# Side-chain replacements in a minibinder against Mahella mini-ribonuclease 3

The target was mini-ribonuclease 3 from Mahella: MEENITSRLERCRHDMSPSTLAYIGDAVYELFVRTYMVTRYDISPHELNKKTVALVNAKAQAEMLKRLEGMLNEQEIDIVRRGRNTKSSNVPRHTSPIQYRYATGFEALIGYLYLKGEYDRLKYLLELCLSDDSIS

Starting binder: KKKKKKKRSKKKRRKILMKIRRSAQKKRRKARKKLRAAEKKKKKGDNEDSDAELLEAYLDLKGAEFMIKIAKDWLAEADDDDDN

The predicted pose of the binder on its target:
């Protein structure tokens, strides 16, 4: 019996390390934020980049995760916890280790849902994070 | 000192979203073609490069599918927000 790589990835996405999920989730989240901003706001590319950075930094991600935690199902909570419990020696300057761990949990959740193909769920959660009320 | 946030007109937003959807659909077709080619090489047992090509095509497909879903939904929202 031969398995293709696609089947392996779908079976193993829950078993992926939280760091690997966060690595993917970082790129997915930034793509979503940039697309969200460019489709809704007619401002200069410089201003778009400034607002994007303000939404994708570790502090912002940690705050967004706290907003979402009451809405997560058991599997999503598990992924977030595993991401928050990931130890890292490469915490960026001026970022608290706790904020960085929360941001890793947030990104791991995004990577998990993305690879699982739960696009309706993923879009729903991310729109809650980026509503006009939370961008100020 | 309110920082103004200039919202795009609904017409311009639709145009951008249609471009995004069209681009993502093109990428999905390309990713599907790559996936079929990589699967064909794998069945022939030709090389390790077919596994890397499978992974690349699969991730391209996931990205295209996500963007198609987003663009479709946001286009529908733009239509429904016009005082229907």
């Amino acid at each position: 019996m031969e398995e293709n790589i696609t089947s392996r990835l779908e079976r193993c996405r829950h078993d992926m390390s939280p760091s690997t999920l966060a690595y993917i989730g970082d790129a997915v989240y930034e793509l979503f934020v940039r697309t969200y901003m460019v489709t809704r706001y007619d401002i200069s590319p410089h201003e778009l980049n400034k607002k994007t950075v303000a939404l994708v930094n570790a502090k912002a991600q940690a705050e967004m995760l706290k907003r979402l935690e009451g809405m997560l199902n058991e599997q999503e909570i598990d992924i977030v916890r595993r991401g928050r419990n990931t130890k890292s020696s490469n915490v960026p300057r001026h970022t608290s280790p706790i904020q960085y761990r929360y941001a890793t949990g947030f990104e791991a959740l995004i990577g998990y849902l993305y690879l699982k193909g739960e696009y309706d769920r993923l879009k729903y959660l991310l729109e809650l994070c980026l509503s006009d009320d939370s961008i100020s | 000192k309110k920082k103004k946030k200039k919202k795009r007109s609904k017409k311009k937003r639709r145009k951008i979203l249609m471009k995004i959807r069209r681009s993502a659909q093109k990428k999905r077709r390309k990713a599907r073609k790559k996936l079929r080619a990589a699967e064909k090489k794998k069945k022939k047992g030709d090389n390790e490069d077919s596994d890397a090509e499978l992974l690349e095509a699969y991730l391209d497909l996931k990205g295209a599918e996500f963007m198609i879903k987003i663009a479709k939904d946001w286009l529908a929202e733009a239509d429904d927000d016009d005082d229907n």

All structures and binding changes described here were computed predictions, not measurements.

## R13Y/Y58M/G63W/W74D

In the starting binder, R13 lay against target T39, Y58 met target L9, and G63 formed a backbone hydrogen bond with target Y114. W74 covered target F32, T35, Y36 and R40. The replacements were predicted to weaken binding greatly, and the start remained the parent sequence. No reliable pose emerged. Exchanging a broad indole for a small carboxylate was a plausible cause, although it was not tested alone.

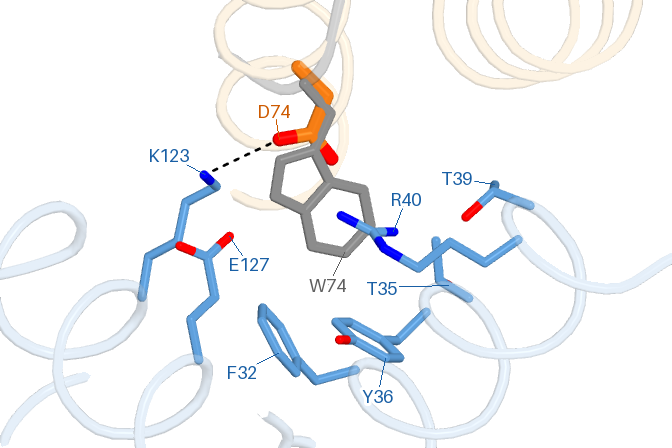
W74D near target F32, Y36, R40 and E127, with the old side chain gray, the new one orange and target residues blue. Each close-up shows one of several predicted models, with close polar atoms joined by dashes; the text counts only contacts that most of the models share.

## K3Q/R8F/K62E/E77F

Binder K3 had no stable contact, whereas loop residue R8 hydrogen-bonded to the target backbone and paired with target D42. On helix 2, K62 touched target Y114 and E77 lay near target E127. With these replacements, predicted binding fell sharply, and they were discarded. The complex could not be placed with confidence, so contacts offered no explanation.

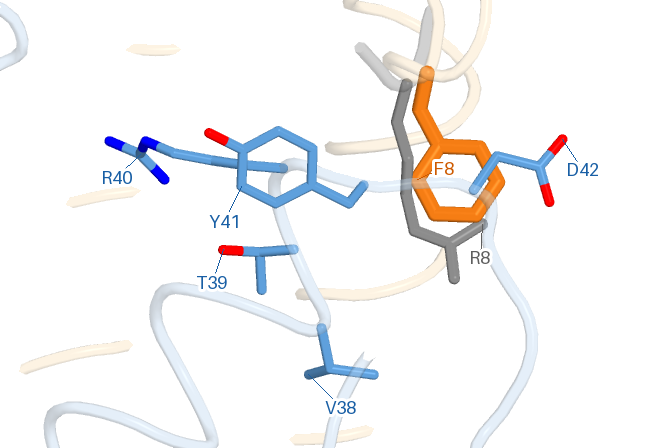
R8F beside target V38 through D42.

## K7S/R8L/L55W/G63Y

Binder K7 touched target Y41 and paired with target D132, R8 paired with target D42, and L55 and G63 met target L9 and Y114, respectively. The predicted effect on binding was about neutral, and the parent sequence stayed. Both salt bridges disappeared, but L8 kept its backbone bond to target R40, W55 reached target M16, and Y63 reached target L31. New packing may have offset the lost charge pairs.

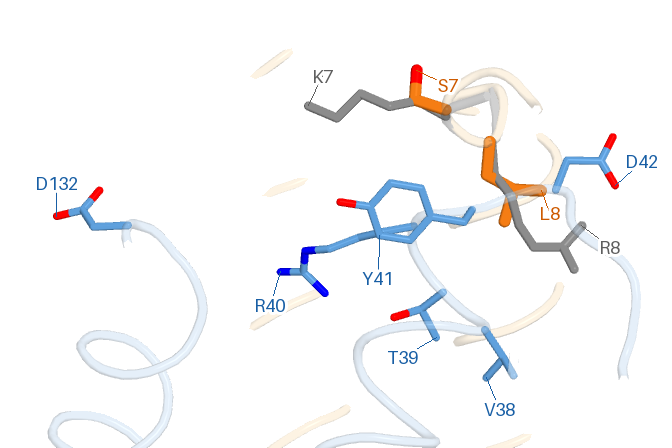
R8L and K7S with target R40, Y41, D42 and D132.

## K5P/R8K/D51F/Y58W

Binder K5 rested on target Y41, near the like-charged target K51, and R8 lay along target T39 through D42. D51 made no lasting contact, and Y58 touched target L9. Of the two designs, the variant was the better predicted binder, and it became the parent sequence. P5 lay against target Y41 and K51, K8 preserved the D42 salt bridge, and W58 extended to target R13 and L115; F51 had no stable partner in this model. Less repulsion and a wider aromatic surface may both have helped.

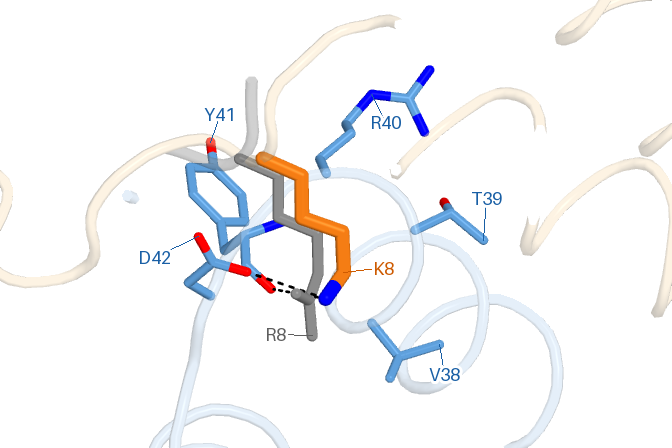
R8K alongside target V38 through D42.

## K4P/K42Y/K43R

Neither binder K4, in the loop, nor K42 and K43, on helix 1, contacted the target consistently. The replacements were predicted to stabilize the complex and were carried forward. Y42 and R43 both settled against target I5, while P4 remained free. Binder L55 gained target C12, although W58 lost target L115. Fuller coverage of the target's N-terminal helix probably contributed.

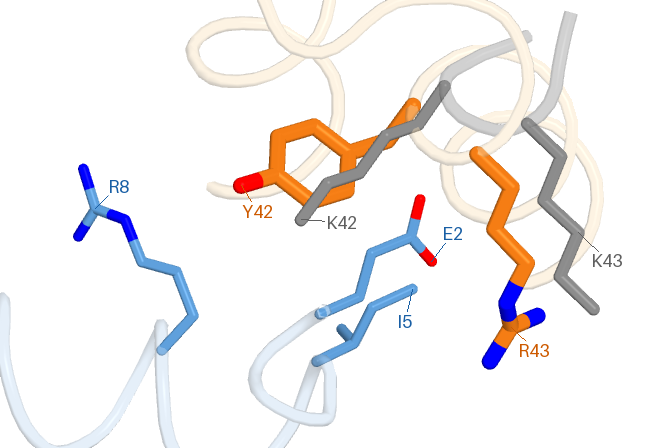
K42Y and K43R near target E2, I5 and R8.

## R13E/F66I/M67I/K69I

Binder R13 touched target T39 and R40. On helix 2, F66 sat among target F32, Y114, Y119 and L122, M67 met target L31 and T35, and K69 paired with target D120. The prediction was strongly unfavorable, and the parent sequence was kept. E13 only grazed the target, and the isoleucines lost target F32, L122, T35 and D120. Their short, branched side chains apparently lacked the necessary reach.

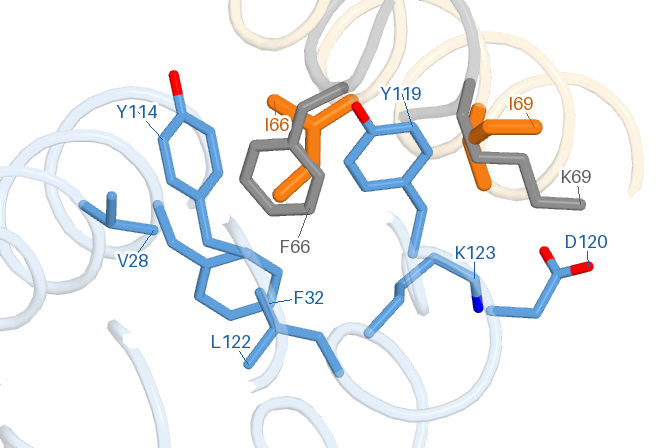
F66I and K69I with target F32, Y114, Y119, D120 and L122.

## L55F/K62E/K69M/I70V

Binder L55 contacted target C12, K62 lay on target Y114 and L115, K69 paired with target D120, and I70 met target F32. This combination was predicted to weaken binding and was set aside. F55 added target L9 and M16, and V70 kept F32, but E62 lost its packing and M69 could form no salt bridge. Losing the lysines may have outweighed the added hydrophobic contact.

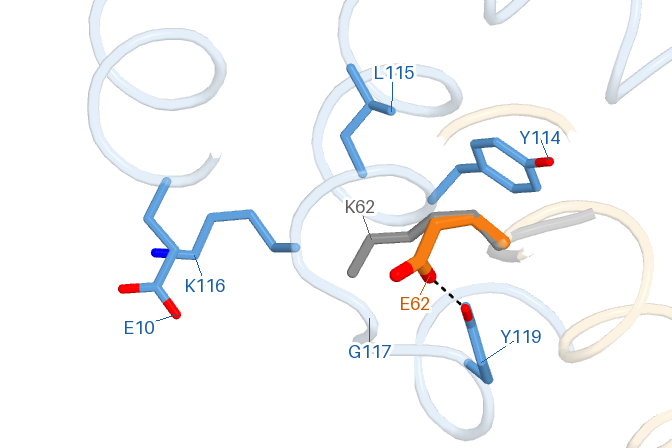
K62E beside target Y114, L115 and Y119.

## K8E/F66Y/W74Y

Binder K8 ran along target T39 through D42, while F66 and W74 shared target F32. With these replacements, modelled binding weakened greatly, so the parent sequence stood. E8 placed a negative charge beside target D42. Neither tyrosine touched target F32, and Y74 also lost target T35 and Y36. Aromatic character alone seemed insufficient to preserve this packing.

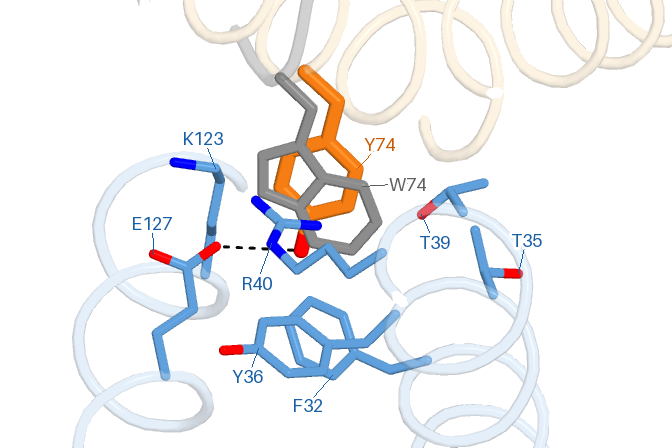
W74Y with target F32, T35, Y36, R40, K123 and E127.

## K7F/R13L/E39K/I70M

Binder K7 touched target Y41, R13 target T39 and R40, E39 target I5, and I70 target F32. Predicted binding was much reduced, and the variant was dropped. K39 and M70 kept those partners, but L13 lost target R40 and F7 moved to target T39 and R40. Binder P5 lost its packing and K6 its backbone bond to target D42, suggesting a costly displacement of the loop.

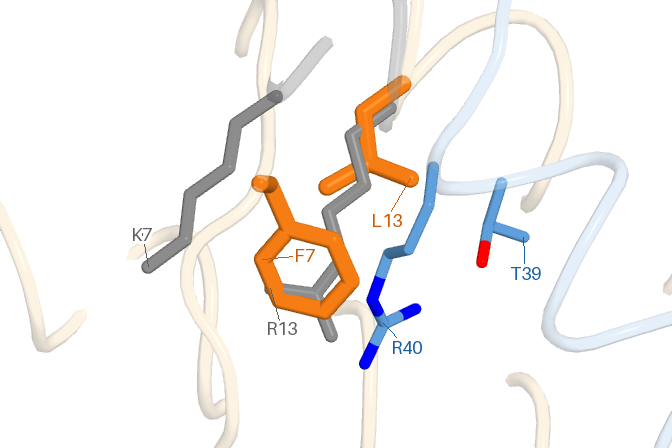
K7F and R13L near target T39 and R40, with the old binder superimposed on the new pose.

## R43K/W58V/E77D

Binder R43 and W58 rested on target I5 and L9, respectively, and E77 formed a salt bridge with target R40. The parent sequence was the better predicted binder and was retained. V58 still met target L9, but K43 only brushed the target and D77 had no stable contact. All the new side chains were smaller, which probably loosened the fit.

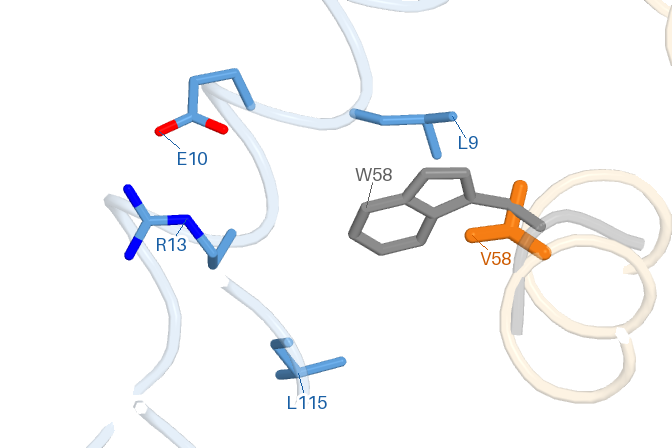
W58V near target L9, E10, R13 and L115.

## I20L/F51S/D73E

Binder I20 lightly touched target T35 and T39, and D73 paired with target K123. In the current parent sequence, F51 lay against target R8, L9 and C12. The replacements were predicted to destabilize the complex severely and were rejected. L20 remained peripheral and E73 kept the salt bridge, whereas S51 lost contact altogether. Removal of the phenyl ring was the likeliest cause.

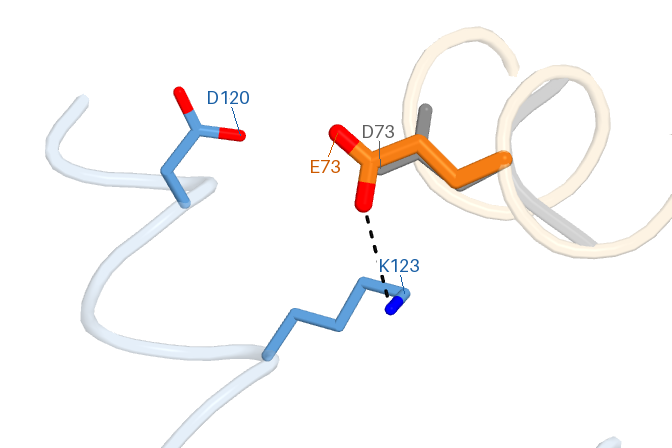
D73E beside target D120 and K123.

## P5R/R43A/L55Y/K69L

Binder P5 contacted target Y41 and K51, R43 target I5, L55 target C12, and K69 target Y119 and D120. The computed effect was highly unfavorable, leaving the parent sequence in place. R5 brought positive charge next to target K51, A43 no longer reached the target, Y55 shifted to target L9 and M16, and L69 lacked the salt bridge. Repulsion and lost contacts probably acted together.

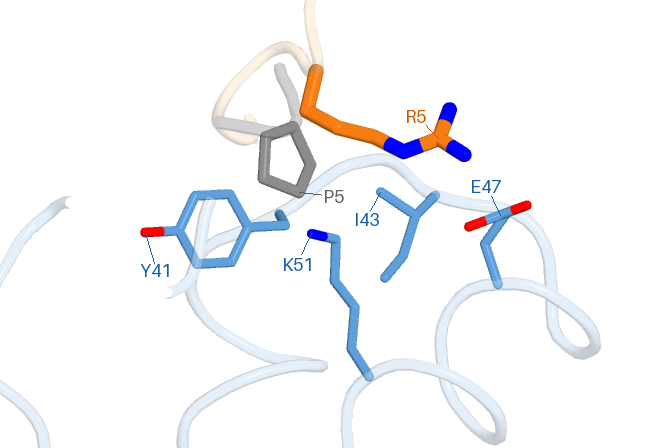
P5R near target Y41 and K51.

## L59F/F66E/K69G

Binder L59 skimmed target Y114 and L115, F66 occupied the hydrophobic patch around target F32, and K69 paired with target D120. A large loss of binding was predicted, and the variant was abandoned. No dependable pose was obtained. A carboxylate would be expected to suit that patch poorly, and glycine could have destabilized helix 2.

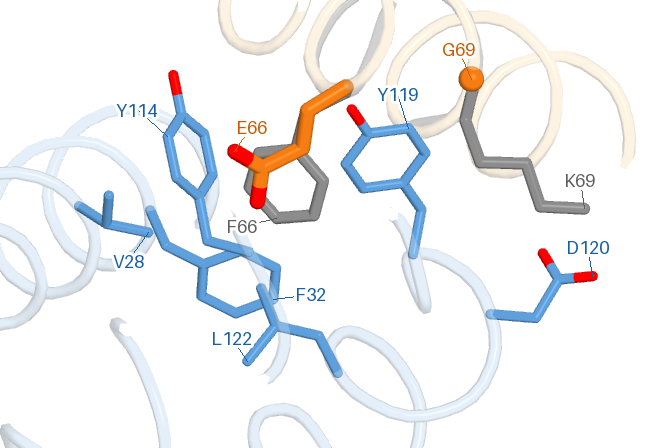
F66E and K69G with target F32, Y114, Y119 and D120.

## K7F/K12I/E77Q

Binder K7 lay on target Y41, K12 grazed target D42, and E77 paired with target R40. With these replacements, predicted binding weakened, and the parent sequence was unchanged. F7 kept target Y41 this time, I12 made no stable contact, and Q77 hydrogen-bonded to target E127. Target R40 lost both the salt bridge and its contact with binder W74, which may have mattered more than the new bond.

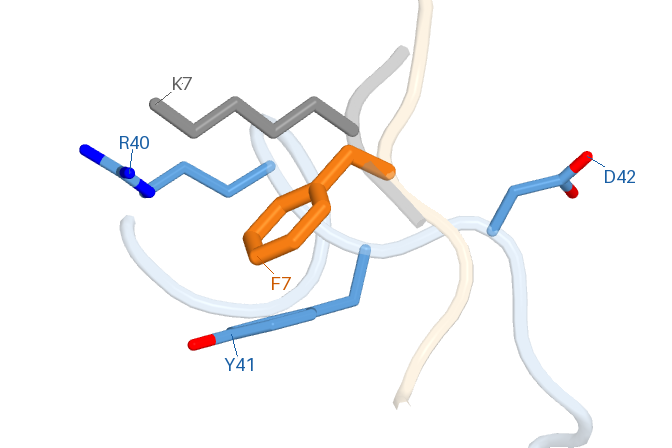
K7F beside target R40, Y41 and D42.

## E39K/F66M/D73M

Binder E39 touched target I5, F66 reached target F32 and L122, and D73 paired with target K123. The prediction showed much poorer binding, and nothing was carried forward. K39 gained a salt bridge with target E2, but M73 gave up the one with K123. M66 met target V28 while losing F32 and L122, suggesting that a flexible chain substituted poorly for the ring.

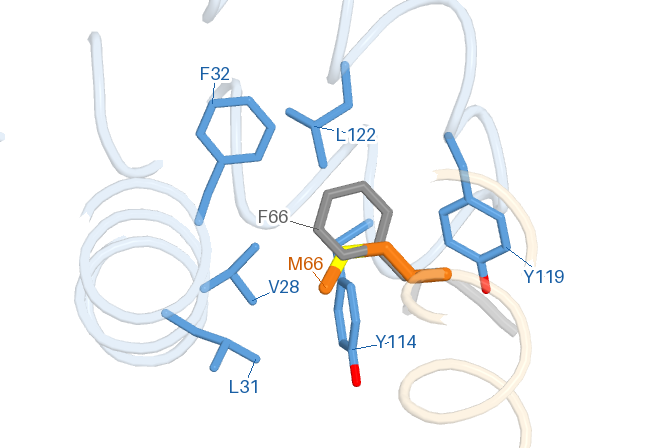
F66M among target V28, F32, Y114, Y119 and L122.

## K7Y/L17F/E39D/K62Y

Binder K7, L17 and E39 touched target Y41, T39 and I5, respectively. K62 lay on target Y114 and L115 and hydrogen-bonded to the L115 backbone. The parent sequence was by far the better predicted binder and was kept. The new residues preserved that packing, and Y7 bonded to target D132, but the L115 hydrogen bond disappeared and binder Y42 left target I5. These modest changes did not readily explain so large a decline.

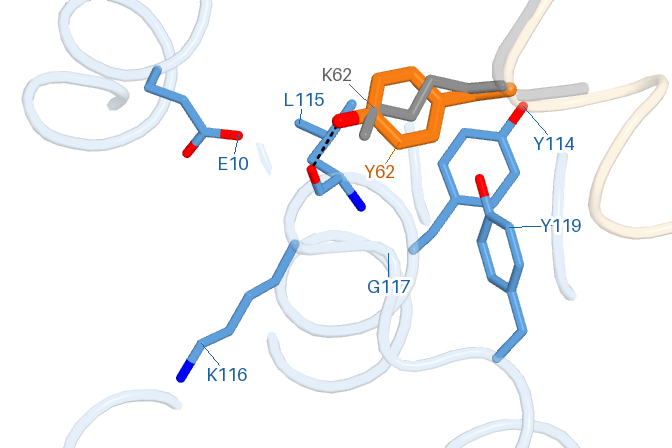
K62Y next to target Y114, L115 and Y119.

## F51Y/G63L/F66M

Binder F51 covered target R8, L9 and C12, G63 bonded to target Y114 through its backbone, and F66 contacted target F32 and L122. The replacements were predicted to destabilize the complex and were not adopted. L63 kept its bond, but Y51 retained only target L9, and M66 again missed F32 and L122. Thinner packing at both sites was the probable cost.

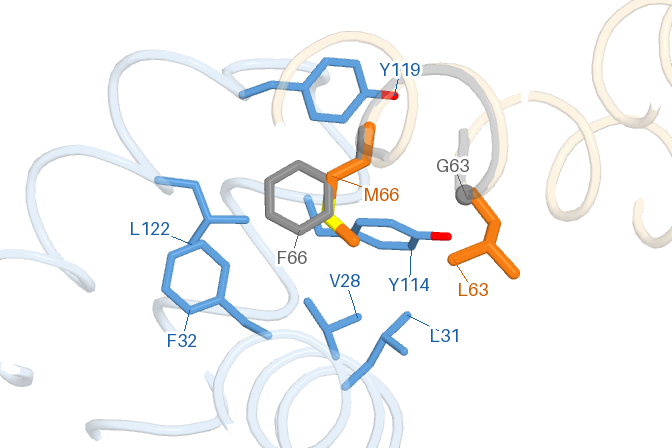
F66M and G63L near target V28, L31, F32 and Y114.

## K8Y/K62Q/F66H/K69R

Binder K8 followed target T39 through D42, while K62, F66 and K69 gathered around target Y114 and Y119. The predicted effect was unfavorable, and the parent sequence stayed. Y8 lost target T39, Q62 lost its packing, and the more polar H66 lost target F32 and L122. R69 kept the salt bridge to target D120 but no longer lay on Y119. Polar bonds apparently could not compensate for the reduced packing.

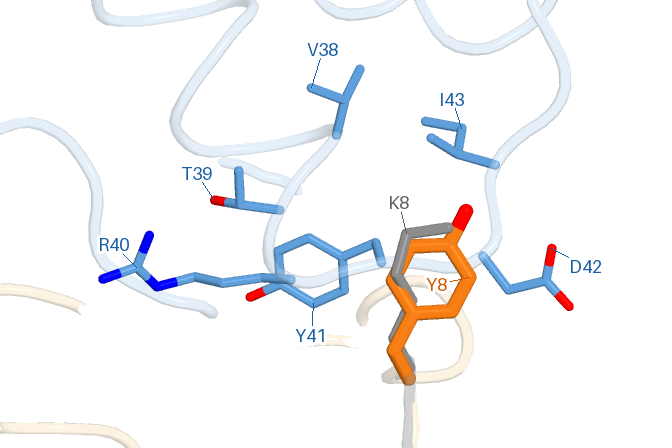
K8Y alongside target T39 through D42.

## The resulting design and the target's preferences

The best design came from the fifth trial and carried K4P/K5P/R8K/K42Y/K43R/D51F/Y58W. Its interface was modelled confidently, and its predicted binding far exceeded that of the start.

Final binder: KKKPPKKKSKKKRRKILMKIRRSAQKKRRKARKKLRAAEKKYRKGDNEDSFAELLEAWLDLKGAEFMIKIAKDWLAEADDDDDN

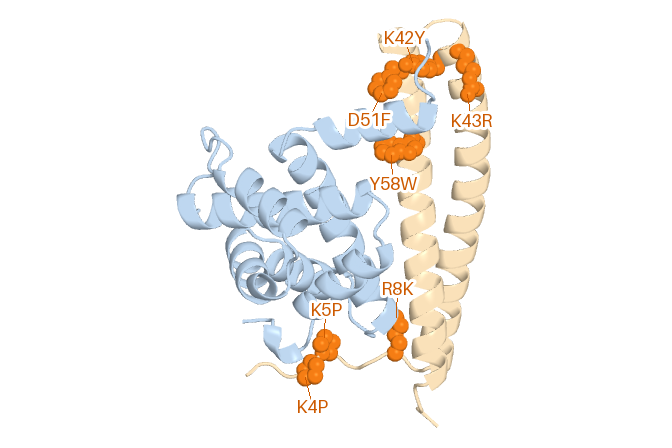
The final complex, with the target pale blue, the binder pale orange and side chains that differ from the start shown as orange spheres.

Because replacements were always combined, preferences at single positions remained inferences. The predictions favored a hydrophobic core on binder helix 2, with F66 and W74 covering target F32 and its neighbors, supported by M67 and I70. Every modelled substitute for F66 lost target F32 and L122. Around this core, they favored the long lysines K62 and K69, which combined packing with polar bonds, and acidic D73 and E77 opposite target K123 and R40.

Along the target's N-terminal helix, the predictions favored large side chains: binder Y42 and R43 over target I5, and F51 and W58 over target L9. In the binder loop, they favored uncharged P5 near target K51, and K6 and K8 positioned for backbone bonds to target D42 and R40. The changes to avoid were smaller or more polar residues at the aromatic positions, loss of the helix 2 salt bridges, an acid facing target D42, and a base facing target K51.